Side-chain replacements in an antibody Fv designed against a restriction-modification protein

The target is a bacterial type I restriction-modification system S subunit.

Target sequence: MDAFGIRVRYFRKSLKLSQDELAEKSDLHRTYIGAVERGERNISLMNIFRLADALQVTAKDLFDNPIENGENTK

Starting Fv, numbered sequentially along each chain: VH: QVQLVQSGAEVKKPGASVKVSCKAFGYTFINHAIHWVRQAPGQGLEWVGWITIKYNITKYAQKFQGRVTMTRDTSISTAYMELSRLRSDDTAVYYCARNMVTLRDTYIDVWGQGTMVTVSS VL: DIQMTQSPSSVSASVGDRVTIACRASQDIENELNWYQQRPGKAPQLLIYAASTLYSGVPSRFSGSGSGTDFTLTINSLQPEDFATYYCQQDFSSTSTFGGGTKLEIK

Folding the sequences together gives this model.
Amino acid sequence: MDAFGIRVRYFRKSLKLSQDELAEKSDLHRTYIGAVERGERNISLMNIFRLADALQVTAKDLFDNPIENGENTK
Amino acid sequence: QVQLVQSGAEVKKPGASVKVSCKAFGYTFINHAIHWVRQAPGQGLEWVGWITIKYNITKYAQKFQGRVTMTRDTSISTAYMELSRLRSDDTAVYYCARNMVTLRDTYIDVWGQGTMVTVSS
Amino acid sequence: DIQMTQSPSSVSASVGDRVTIACRASQDIENELNWYQQRPGKAPQLLIYAASTLYSGVPSRFSGSGSGTDFTLTINSLQPEDFATYYCQQDFSSTSTFGGGTKLEIK
Repeated sequence: MDAFGIRVRYFRKSLKLSQDELAEKSDLHRTYIGAVERGERNISLMNIFRLADALQVTAKDLFDNPIENGENTK
Repeated sequence: QVQLVQSGAEVKKPGASVKVSCKAFGYTFINHAIHWVRQAPGQGLEWVGWITIKYNITKYAQKFQGRVTMTRDTSISTAYMELSRLRSDDTAVYYCARNMVTLRDTYIDVWGQGTMVTVSS
Repeated sequence: DIQMTQSPSSVSASVGDRVTIACRASQDIENELNWYQQRPGKAPQLLIYAASTLYSGVPSRFSGSGSGTDFTLTINSLQPEDFATYYCQQDFSSTSTFGGGTKLEIK
């Protein structure tokens, strides 16, 4: 799982969205979401912005390490 | 340290509503979702639903749709669960519990002490 | 909804025994399975997450294994404090579910 796919999954799980629900919110196919999370597909710039909008984050957040939930940072 | 403290026991009649509170201590409240889980006497754990504190997004188990409402007040770091149209089979201990999300994993790491809700005629 | 089936519903064992508890999911949940311990009169506590990862402070006599649909919690060399009820929980879907529980009693 590559760093981008890990971040997509992290933000999706933080919203308690299934892959189907993220696909619906981003107007992408569920199998595409799965492939992106597993690092099996290159993602276009347009689709990066679709995911960011659906996850309620910025495109920058998908390329930076997210704030990890530790004892003090959550 | 990290702690969830729940409101006290409630006794209700059928048809009434109950609102249980869950106050968070020792962590940044908005960074973690809260689960609500119940346990009838002598029975197993049953997931009721959860709420994201930051986004105010809720999900409920199908059997509770239309009867449960989960809310929060970020100014006092408190989550709430309200269950309406109570029946005798709603008698249970109700727990709140903190959701943890890491880069790879999701789990419940901290539980409140539980709130006994008794529904009787 | 994803149904979680635990077996056995109860087991009697002695201090020092090795005990195995099973949990089966109604569909593939990858490794997104957690185990909780509940002592009588207490709230549950996390033991294992991601099927096999011990939570901080949990004794190494606890272990978890499995992926997909079949999962196992193993307790090696039971201690008096291990007599409790154990629950599995899936966190794969947007709605969570628990297994029915396994009560571990002293023989």

All structures and outcomes here are computed predictions about the interface, and none has been checked by experiment.

The first variant replaces D with R at position L:91 (H: and L: mark the binder's heavy and light chains; target residues have no prefix). In CDR-L3, L:D91 hydrogen bonds through its backbone to K13. The replacement is predicted to be strongly deleterious. No reliable binding mode emerges, possibly because a long, positive side chain is unwelcome near K13 and K16. The starting design remains the incumbent, the best so far and the parent of the next variant.

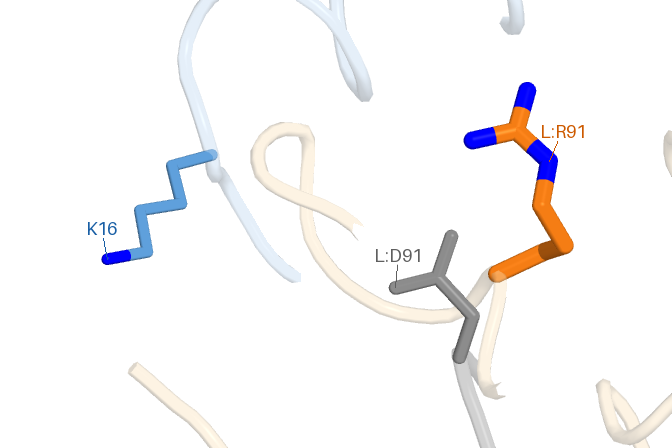
D to R at position L:91, with the old side chain in gray, the new one in orange and target K16 in blue. Dashes in these pictures mark polar contacts in a single prediction; the discussion ignores those that don't recur across predictions.

W to D at position H:50 removes a CDR-H2 ring that rests against K16. The predicted effect is neutral, so the incumbent stays. H:D50 keeps that contact and adds a salt bridge to K16, and H:K59 also packs there, but H:N99 loses its hydrogen bond to the lysine. Gains and losses may offset each other.

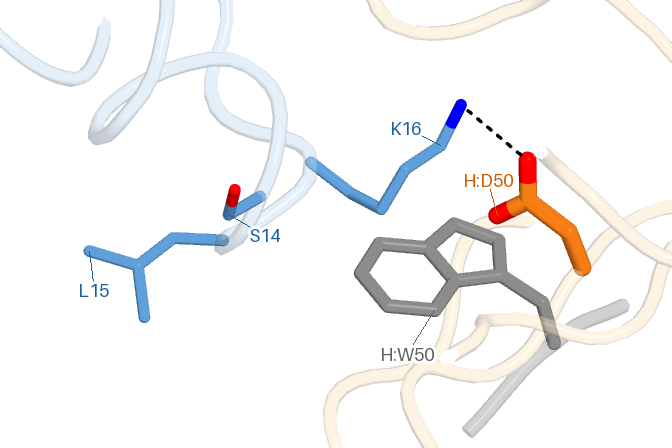
W to D at position H:50, with target S14, L15 and K16.

W to Y at position H:50 exchanges the same ring beside K16 for a smaller one. This too is predicted to be neutral and is not kept. H:Y50 still lies against K16, although the binder shifts, separating H:N99 from K16 and H:V101 from K13. Apparently quite different side chains can serve here.

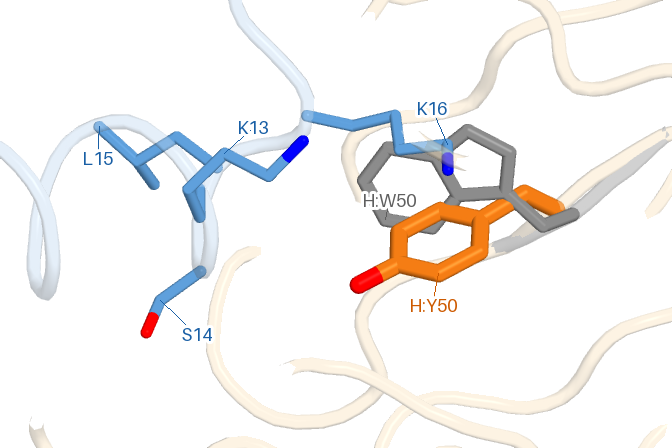
W to Y at position H:50, with target K13 through K16.

In CDR-L3, S to Y at position L:94 alters a residue that only grazes K16, S18 and E21. The variant is predicted to be deleterious and is set aside. The complex can no longer be modelled with confidence, perhaps because this spot lacks room for a ring.

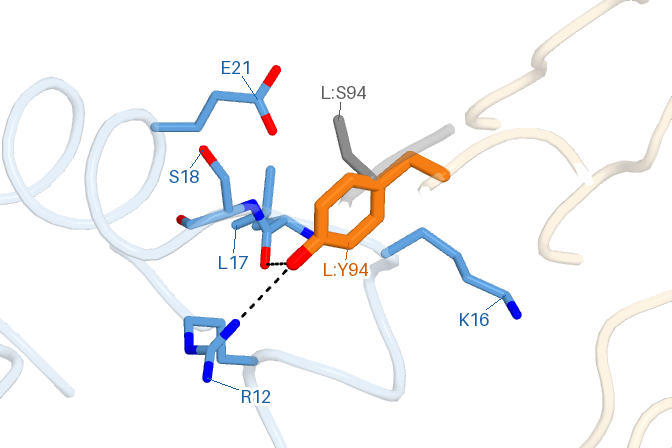
S to Y at position L:94, with target residues including K16, S18 and E21.

T to S at position H:52 takes a methyl group from a CDR-H2 residue packed against L15. Predicted to be beneficial, this variant becomes the incumbent. H:S52 has no persistent target contact, but H:K59 and framework residue H:W47 now meet K16. H:L103 trades P66 for I67, and H:N99 releases K16. The smaller side chain may let its neighbors settle more closely around that lysine.

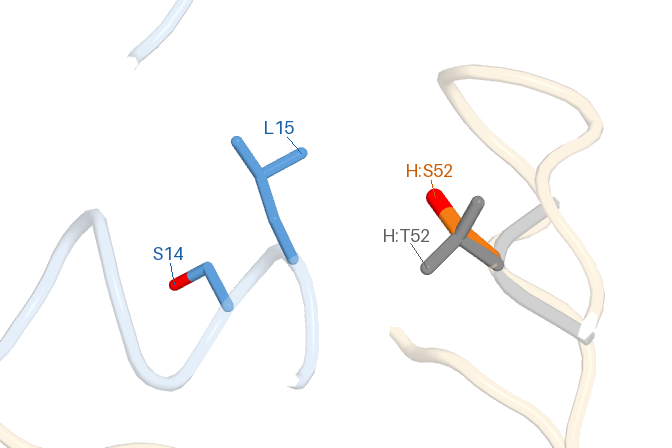
T to S at position H:52, with target S14 and L15.

At the base of CDR-H3, R to W at position H:98 changes a residue with no lasting contact to the target. The prediction is strongly deleterious, and the arginine stays. The model finds no dependable placement for the Fv. Direct contacts do not explain this; the arginine may support the shape of the loop.

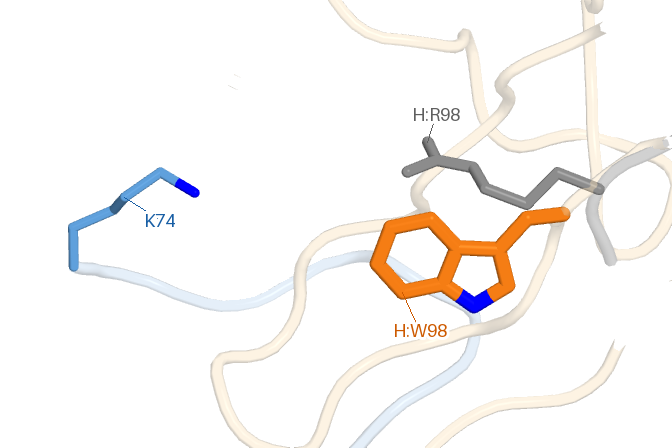
R to W at position H:98, with target K74.

N to R at position H:31 lengthens a CDR-H1 residue that brushes E71 and N72. The replacement is predicted to be neutral and is dropped. H:R31 merely skims N69 and G70, while H:L103 leaves I67. The added charge seems to find no acidic partner.

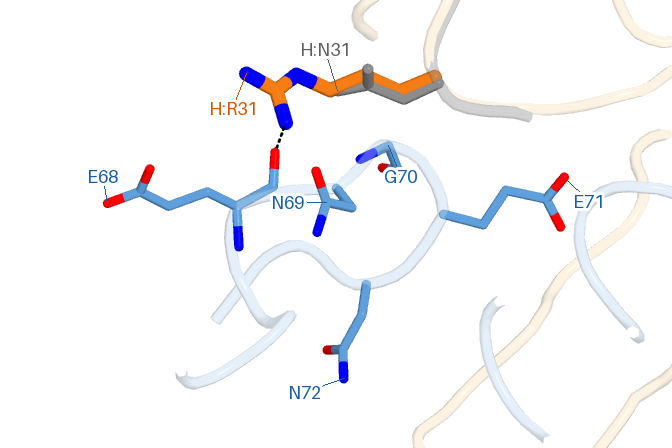
N to R at position H:31, with target E68 through N72.

Y to N at position H:55 removes a CDR-H2 ring lying against L15 and Q56. With a neutral prediction, the incumbent stands. H:N55 retains only the L15 contact, and the backbone of L:S93 gains a hydrogen bond to K16. Packing on Q56 appears dispensable or readily compensated.

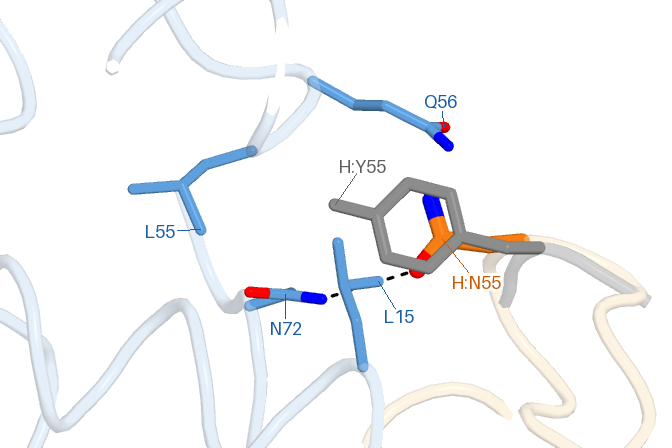
Y to N at position H:55, with target L15, L55, Q56 and N72.

V to L at position H:101 extends a CDR-H3 side chain that sits against Y10 and K13. This is predicted to be beneficial, and it joins H:S52 in the incumbent. H:L101 keeps those contacts and also reaches S14, while the L:F92 backbone hydrogen bonds to K13. The longer side chain probably covers this face of the target helix more fully.

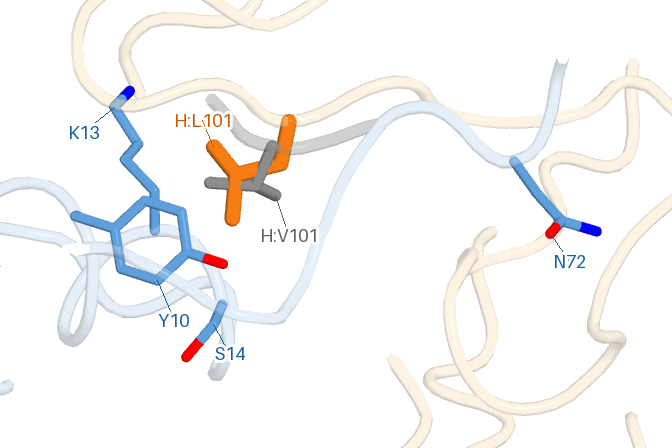
V to L at position H:101, with target Y10, K13, S14 and N72.

S to D at position L:96 places an acid where CDR-L3 makes only glancing contact with K16. The variant is predicted to be beneficial and takes over as incumbent. L:D96 forms a salt bridge with K16, while L:D91 gives up its own bridge to that lysine and L:F92 loses its bond to K13. Position L:96 may offer the better geometry for pairing with the charge.

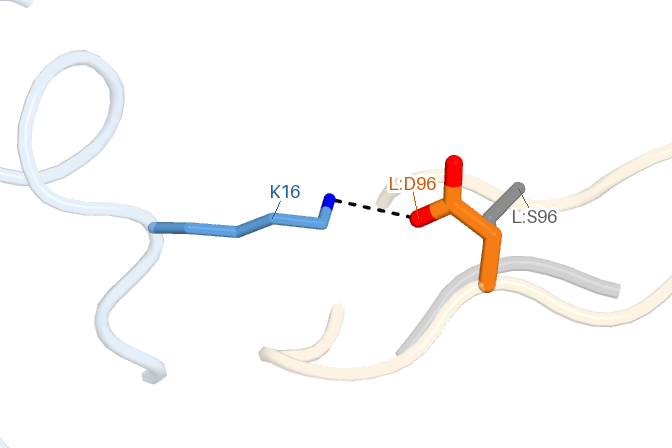
S to D at position L:96, with target K16.

L to V at position H:101 restores the original residue in this new background. Here the leucine touches Y10, K13, S14 and E71, and its backbone hydrogen bonds to that of E71. The reversal is predicted to be deleterious, so leucine is retained. H:V101 packs only against Y10 and bonds to the N69 backbone instead, while H:K59 gains a hydrogen bond to the K16 backbone. Valine again seems too short to span the site.

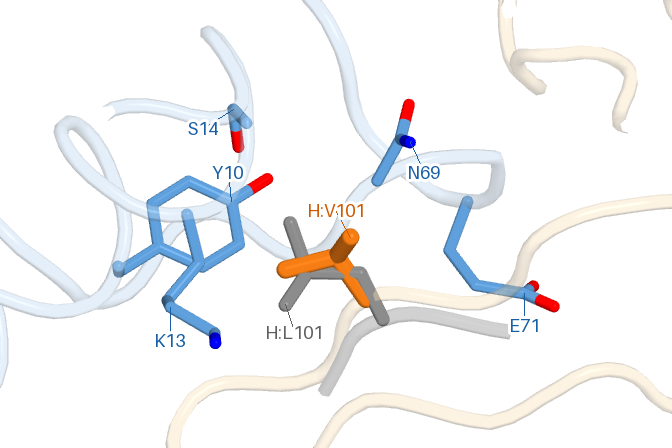
L to V at position H:101, with target Y10, K13, S14, N69 and E71.

In CDR-L1, E to D at position L:30 shortens an acid that forms a salt bridge with R9. The predicted outcome is neutral, leaving the incumbent unchanged. L:D30 no longer engages the target consistently. The bridge may be expendable because L:E32 also pairs with R9.

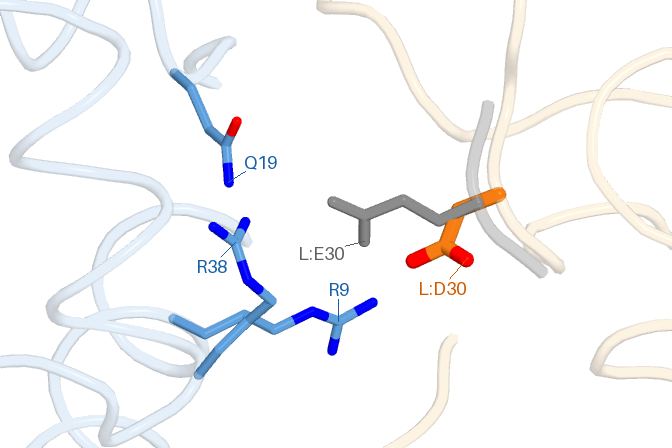
E to D at position L:30, with target R9, Q19 and R38.

L to F at position H:103 enlarges a CDR-H3 residue nestled against I6, Y10 and P66. It is predicted to be neutral and is not carried forward. H:F103 contacts I6 and I67, apparently exchanging one set of nonpolar contacts for a comparable one.

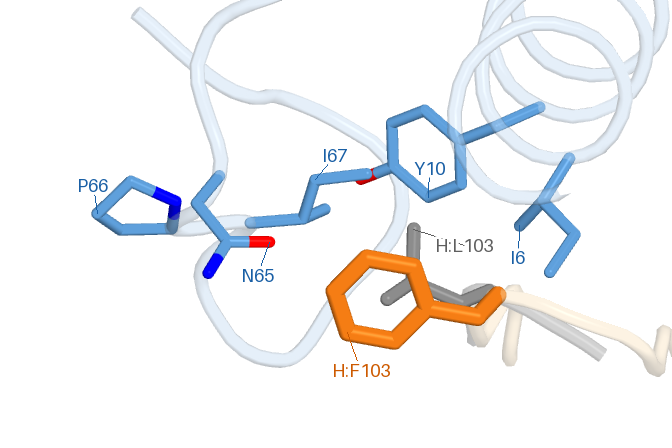
L to F at position H:103, with target I6, Y10, N65, P66 and I67.

I to T at position H:30 modifies a CDR-H1 residue in faint contact with N72. Again the prediction is neutral, and the incumbent holds. H:T30 has no stable partner on the target, consistent with a peripheral position that contributes little.

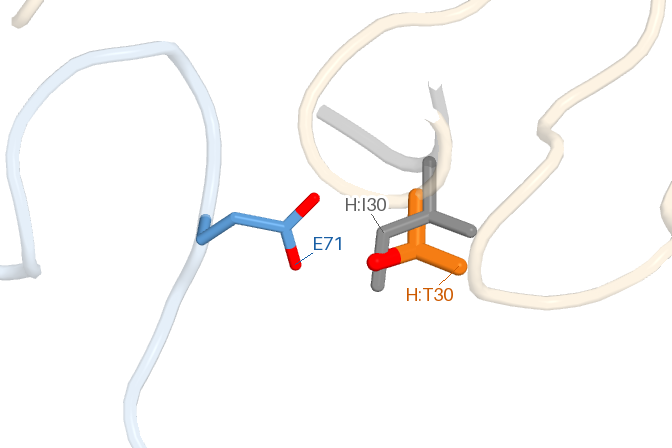
I to T at position H:30, with target E71.

N to A at position H:99 removes a CDR-H3 amide that, in the incumbent, hydrogen bonds to E71. This replacement is predicted to be neutral and is not adopted. H:A99 makes no sustained target contact, but H:T106 now leans on K13, which may make up for the lost bond.

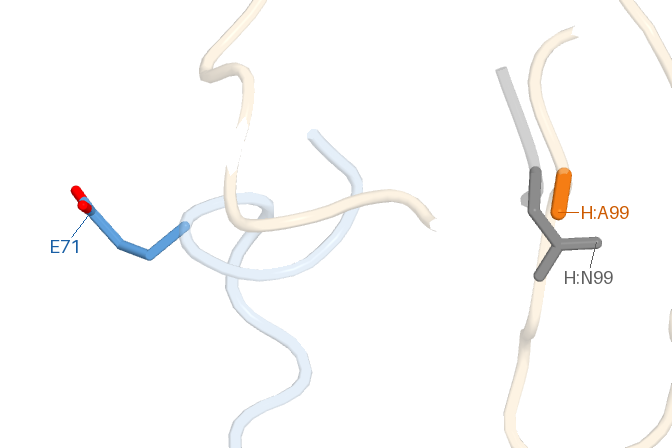
N to A at position H:99, with target E71.

L to N at position H:101 puts a polar residue of similar shape in place of the leucine touching Y10, K13, S14 and E71. The predicted effect is neutral, and leucine stays. H:N101 packs against Y10 and hydrogen bonds to its backbone and to S14, while H:T106 picks up K13. Leucine and asparagine both reach S14 and valine does not, suggesting that reach matters more here than hydrophobicity.

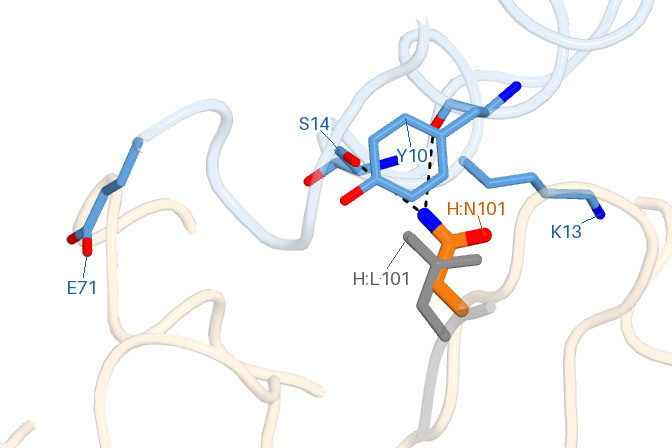
L to N at position H:101, with target Y10, K13, S14 and E71.

The best design overall carries T to S at position H:52, V to L at position H:101 and S to D at position L:96. Its interface is modelled with confidence and is predicted to be far better than that of the starting Fv.

Final Fv: VH: QVQLVQSGAEVKKPGASVKVSCKAFGYTFINHAIHWVRQAPGQGLEWVGWISIKYNITKYAQKFQGRVTMTRDTSISTAYMELSRLRSDDTAVYYCARNMLTLRDTYIDVWGQGTMVTVSS VL: DIQMTQSPSSVSASVGDRVTIACRASQDIENELNWYQQRPGKAPQLLIYAASTLYSGVPSRFSGSGSGTDFTLTINSLQPEDFATYYCQQDFSSTDTFGGGTKLEIK

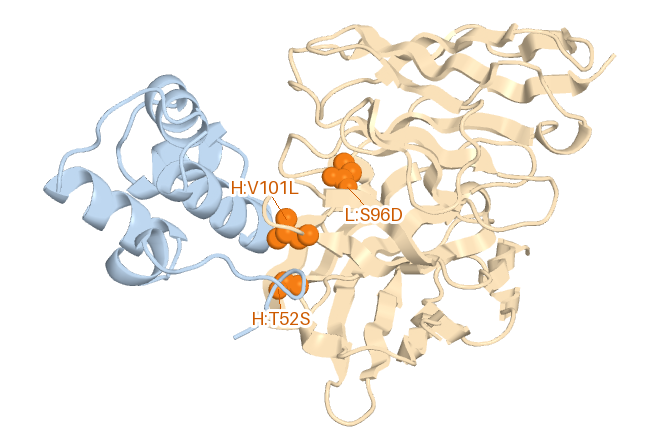
The final complex, with the target in pale blue, the binder in pale orange and side chains that differ from the start as orange spheres.

Against this target, the predictions favor a binder that meets the basic residues R9, K13 and K16 with light-chain acids, chiefly L:E32 for R9 and K13 and L:D96 for K16. In the final model H:W47, H:W50 and H:K59 also surround K16, and H:K59 pairs with E21. Along the helix bearing Y10 and K13, the preferred residue at H:101 reaches S14, whether by leucine packing or asparagine hydrogen bonding. A nonpolar leucine or phenylalanine at H:103 covers the patch around I6, and serine is favored over threonine at H:52.

The predictions tolerate the replacements tried at H:30, H:31, H:50, H:55, H:99 and L:30, so adding or removing a modelled contact need not change the outcome. They disfavor valine at H:101, arginine at L:91 near the target's lysines, a bulky tyrosine at L:94, and tryptophan in place of H:R98, even though that arginine has no persistent hold on the target.